User: The target is a nucleotide kinase from Clostridium.

Target sequence: MYKNIFITGKIQCGKSTLVNKILNELTISYSGYRTLPYYENEKKSGYYIEGVNLRSKLKDKISRNTSLEKCIVLAKGFDITGVNILKRSIEDEMSKIILLDEVGILEKCCPKFIELINKCLDSKKIVIGVLKKKDDEFLKRISERKDTFIIDIEKSTDEEREIMKKRIVEYIEYIKNVFRGIEILDN

Starting binder: QKLKGGMTKKELREDIEENIRLDDKLLEILEDQDKNGITEETAKRYERVKKKAEKVAKRIDAAL

Folding the sequences together gives this model.
């Protein structure tokens, strides 16, 4: 059973847009995180992590761009704020889905956050997310999990993405009944 | 908790296992179509599997 579903593709190909459309069509509550750019003087200065549909407002910077076109990872954003978001998402009794948007390479130096990513993937909850398209061992280990489905939208048309959205929504609705049924059998 | 419609726990377990099998097959066909394009054969296979998955999912939902 594929309980973890990731959209992948090249930068700015519409990955988060498709994930958001899937989540909006589902009747199932979700929590988790998004990563979003922040700007200073109309220039992108880095990214921040933000919790989604959690009681506490959790937000923190995770990177800062430098004048040398390099990026500094802000480890506390991952290992403190990101860890707290993921712990609460796992423990939240109201949400059945955890959003991971995006799982990339910046967090590789943040072992507490990586541990919680793996706990989400191993949990009873459905994971829906965006996976960075890059040749990287951390990302490869996620994509090779037997409980994980990856679909690449880089070359897909708008019509093909609409089909993907509908089929992924249908799949998630079907496995929701599976989880409800398992709970009855276990009691 | 008692199952509705006279379904036994054995029957529920069998329907859950069948639902998992059919649902996974639907995503595997989607992955094939993403990689290889949609053919008449894979389109017909998808619809056949989807009809079976819908029936199994409805039986489970009605019993819960």

Reply: Every structure and outcome here is a computed prediction, with no binding measurements behind it.

User: Is E31->T in the binder good or bad for binding?

Reply: Bad, by prediction. Threonine, in the first helix, still rests against target F149, but binder D24 and E28 lose their hydrogen bonds to target M1, Y2 and Y171. The short, branched side chain may shift how the helix sits.

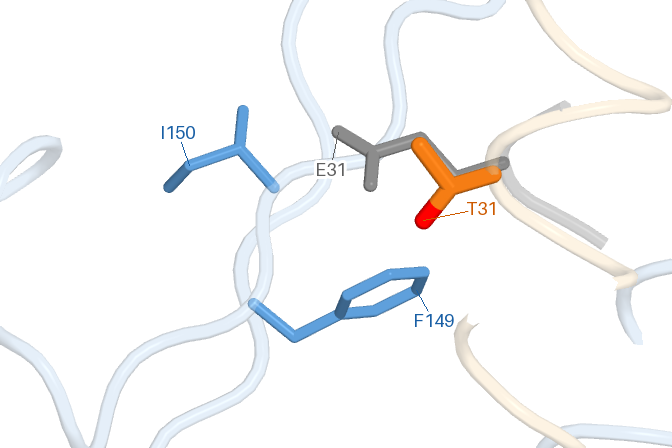
E31->T beside target F149 and I150, with the old side chain gray, the new one orange and target residues blue. Throughout, dashed lines are the polar contacts of just the one model drawn; only those that persist from model to model count as bonds in the text.

User: Would a K9->R mutant lose grip on the target?

Reply: Yes, its predicted grip loosens sharply. The lysine, early in the first helix, leans on target L185. Arginine keeps the charge, but the mutant cannot be placed reliably, so contacts do not explain the loss.

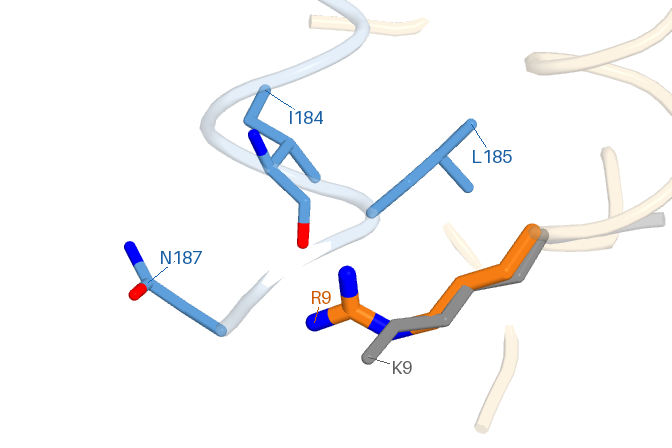
K9->R overlaid on the earlier pose, near target I184, L185 and N187.

User: Does L64->P improve affinity?

Reply: No, predicted affinity drops steeply. The binder's last residue lies against target R180 and I184, and with proline the binding arrangement becomes uncertain. Proline's shorter reach and constrained backbone may suit this spot poorly.

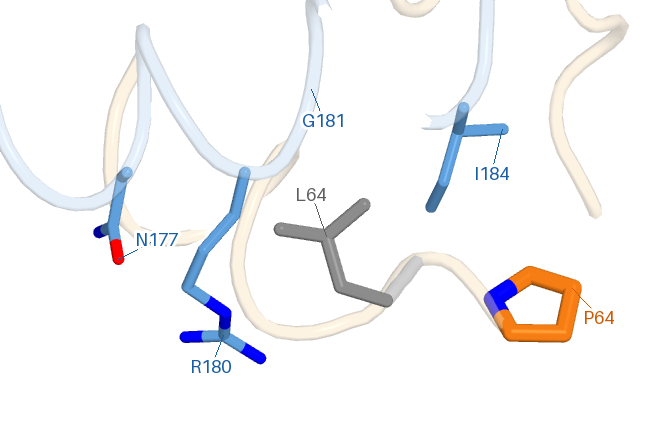
L64->P overlaid on the earlier pose, near target R180 and I184.

User: What does I20->L do to affinity?

Reply: It greatly reduces predicted affinity. Isoleucine, midway along the first helix, nestles against target M1 and V178, while the mutant has no dependable placement. The two side chains are equal in size, so shape probably matters.

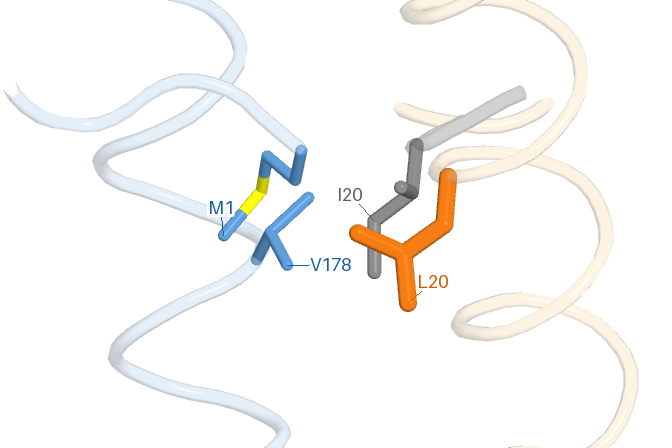
I20->L beside target M1 and V178.

User: Rate E54->R as a change to binding.

Reply: Very harmful, the prediction says. This second-helix glutamate only grazes target Y174, and the mutant's position on the target is unresolved. The contacts leave the cost of reversing this charge unexplained.

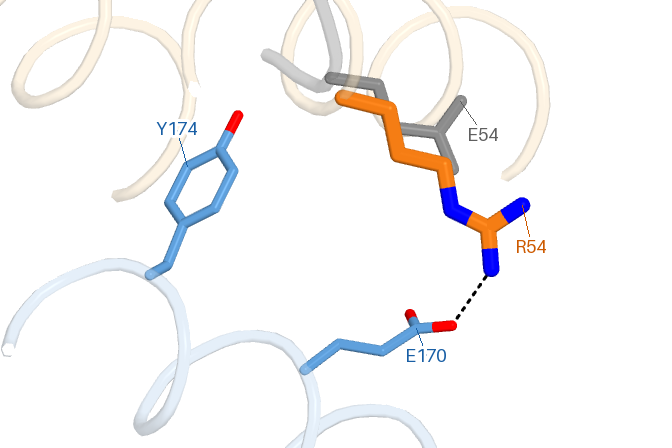
E54->R near target E170 and Y174.

User: Would D34->N be a step backward?

Reply: No, it is a large predicted step forward, and this mutant becomes the working design. Late in the first helix, asparagine keeps aspartate's contacts with target I151 and M164 and adds a hydrogen bond to the backbone of target D152. Shedding a negative charge beside those hydrophobic residues plausibly helps.

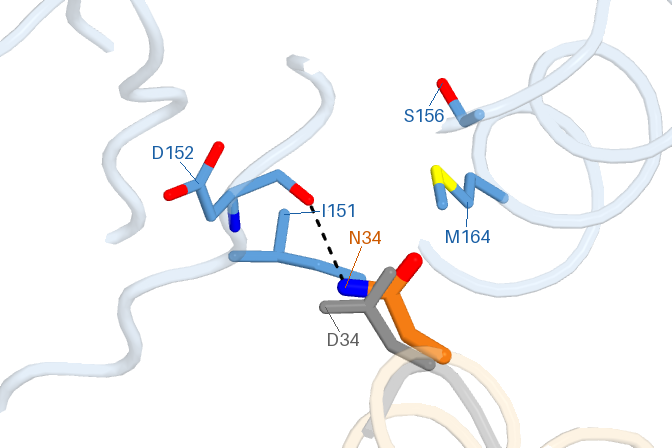
D34->N among target I151, D152 and M164.

User: Is E31->Q good or bad for binding?

Reply: Good, by prediction, so it joins the working design. Glutamine stays against target F149 and gains a hydrogen bond to the backbone of target I150. It has glutamate's reach, which threonine lacks, plus an amide that can donate a hydrogen bond, a likely reason for the gain.

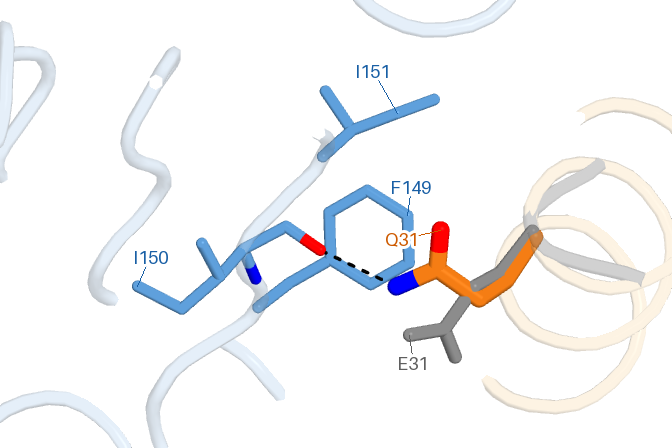
E31->Q beside target F149, I150 and I151.

User: Would a Q33->W mutant lose grip?

Reply: Yes, its modelled grip loosens greatly. This first-helix position trades a hydrogen bond with target R167 for contact with target I163. Binder K50 also ends up near the like-charged R167, and binder A57 leaves target Y174. The new hydrophobic contact apparently cannot compensate.

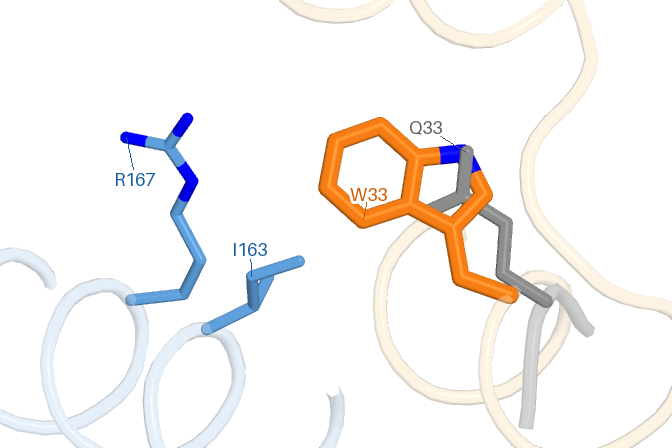
Q33->W near target I163 and R167.

User: Can you tell me whether N19->W improves affinity?

Reply: No, computed affinity falls a long way. The first-helix asparagine touches target V178, and tryptophan also reaches target M1, Y171, Y174 and I175. However, binder Y46 loses its hydrogen bond to target E170, and binder D61 its salt bridge to target R180. The bulky ring may disturb the wider fit.

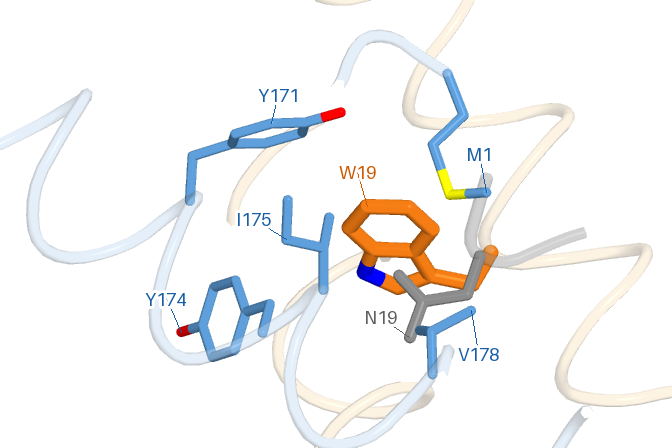
N19->W among target M1, Y171, Y174, I175 and V178.

User: What does D23->S do to affinity?

Reply: It raises predicted affinity, and the working design takes it on. Serine, in the first helix, keeps contact with target Y171 but releases target Y174, which binder N19 and A53 now engage. A small, neutral residue may suit these aromatic rings better, even though some contacts go, including binder D61's salt bridge to target R180.

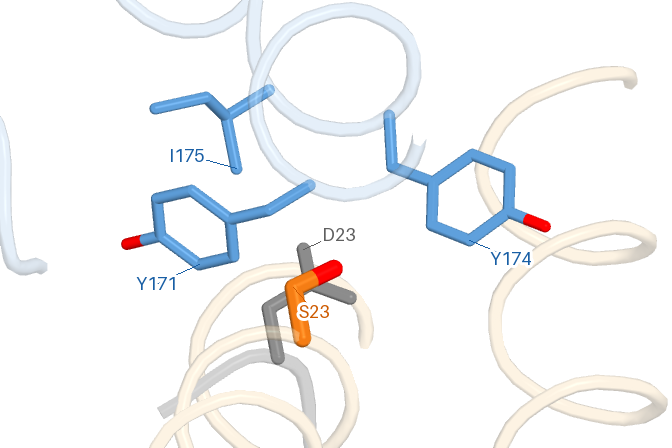
D23->S beside target Y171, Y174 and I175.

User: How would you rate L12->I?

Reply: Harmful to binding, as modelled. The first-helix leucine touches target I184 and L185, whereas isoleucine reaches only L185, and binder K9 loses its hydrogen bond to the backbone of target N187. Branching nearer the backbone seems to fit less well.

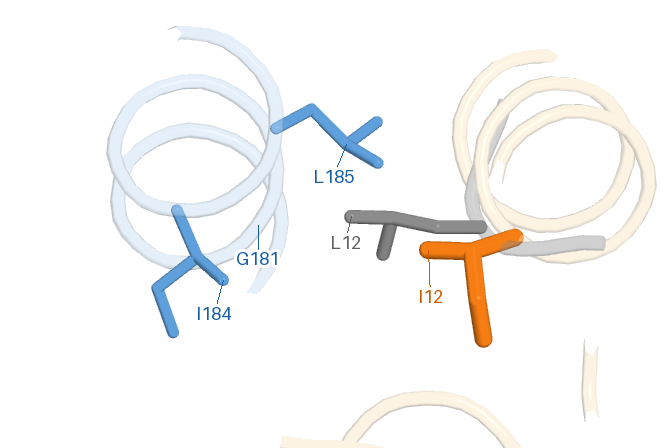
L12->I near target I184 and L185.

User: Would K50->E set the binder back?

Reply: No, the prediction is more like standing still, and the working design keeps lysine. This second-helix position loses its salt bridge with target E170 and puts a like charge beside it. A new hydrogen bond to target Y174 may offset that.

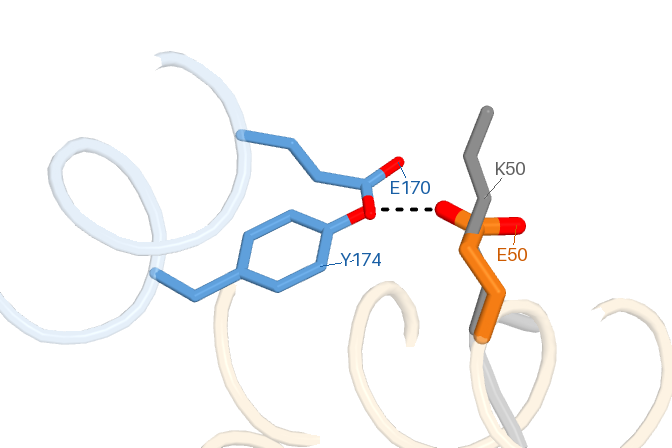
K50->E beside target E170 and Y174.

User: Is R13->K good or bad for binding?

Reply: Neither, by prediction, so arginine stays. Both side chains reach from the first helix to target L185, suggesting that either long hydrocarbon stem serves.

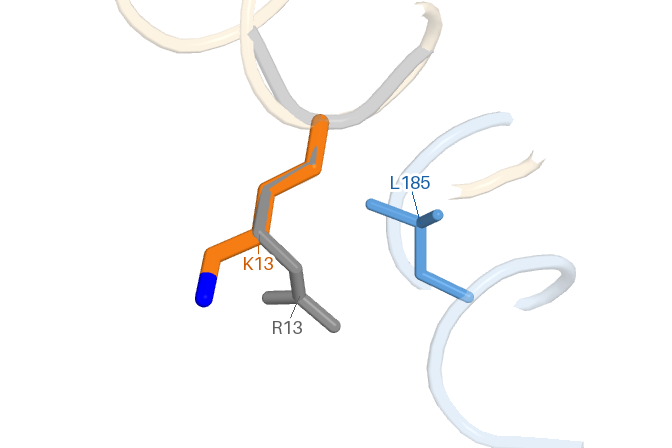
R13->K beside target L185.

User: Would an L64->F mutant lose grip?

Reply: No, its expected grip is about the same, and leucine is retained. Phenylalanine keeps contact with target N177, R180 and G181 and adds I184, though the backbone hydrogen bond to R180 goes. The binder's end seems to have room for a larger hydrophobic group.

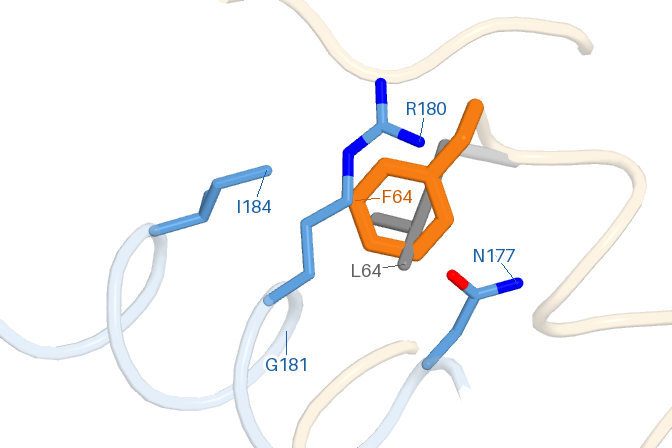
L64->F among target N177, R180, G181 and I184.

User: Does K50->H improve affinity?

Reply: No, predicted affinity is steady, and lysine remains. Histidine replaces the salt bridge with hydrogen bonds to target E170 and Y174. Together with the glutamate mutant, this suggests that a positive charge is optional here.

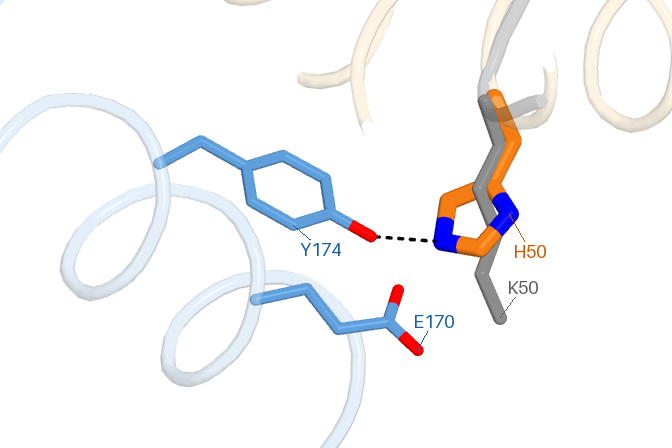
K50->H beside target E170 and Y174.

User: What does N34->F do to affinity?

Reply: It leaves computed affinity about where it is, so asparagine stays. Phenylalanine gives up target I151 and the bond to D152, lying instead against target E160, I163 and M164. Since two very different neutral residues do similarly well, removing aspartate's charge may matter more than that particular hydrogen bond.

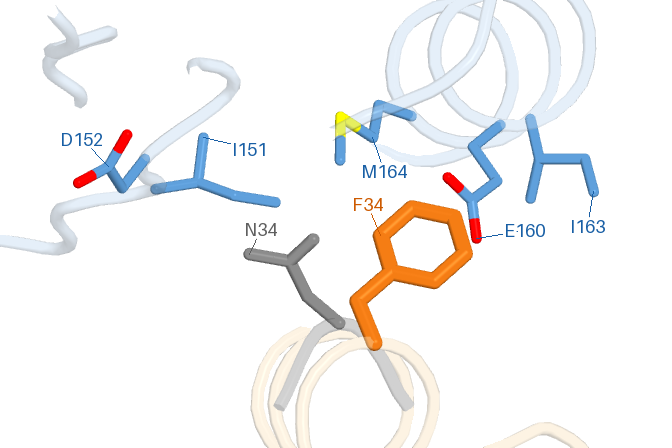
N34->F among target I151, D152, E160, I163 and M164.

User: Rate Y46->D as a change to binding.

Reply: Neutral, as far as the prediction goes, and it is not carried forward. The second-helix tyrosine lies along target R167 and hydrogen-bonds to target E170. Aspartate instead forms a salt bridge with R167, while binder Q33 loses its bond to that arginine, so gains and losses may cancel.

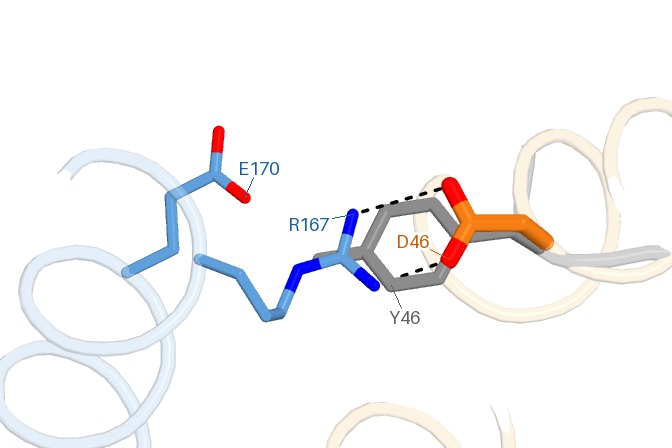
Y46->D near target R167 and E170.

User: Which design comes out best, and what does this target want from a binder?

Reply: The best carries D23->S, E31->Q and D34->N, and is predicted to bind far better than the starting binder.

Its sequence is: QKLKGGMTKKELREDIEENIRLSDKLLEILQDQNKNGITEETAKRYERVKKKAEKVAKRIDAAL

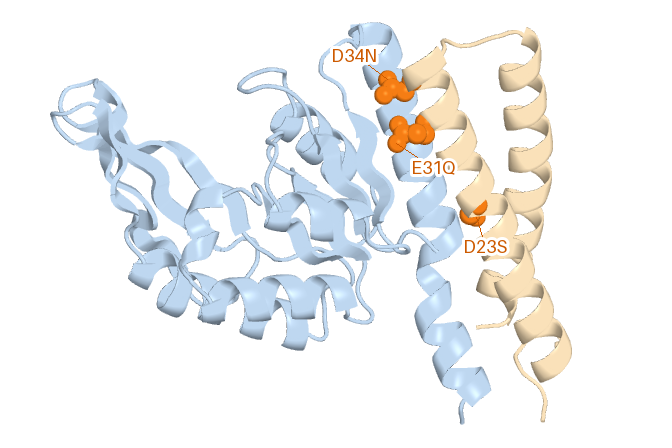
The whole final complex, with the target pale blue, the binder pale orange and side chains that differ from the start as orange spheres.

The predictions favor neutral side chains where the binder's first helix meets the target's hydrophobic and aromatic surface. That means a small serine at 23 beside target Y171, a glutamine at 31 that reaches the target backbone by F149, and asparagine or phenylalanine at 34 against target M164. Each retained change removes a negative charge, though binder D24 and E28 stay acidic and hydrogen-bond to the target's first residues.

They also favor keeping binder L12 against target I184 and L185, binder I20 against target M1 and V178, and binder Q33 bonded to target R167. Binder positions 13, 46 and 50 tolerate the alternatives tried, and 64 accepts leucine or phenylalanine.

In the binder, the predictions argue against tryptophan at 19 or 33, threonine at 31, proline at 64 and arginine at 9 or 54. Even exchanging leucine and isoleucine at 12 or 20 weakens predicted binding, so these sites appear to need the right shape as well as hydrophobicity.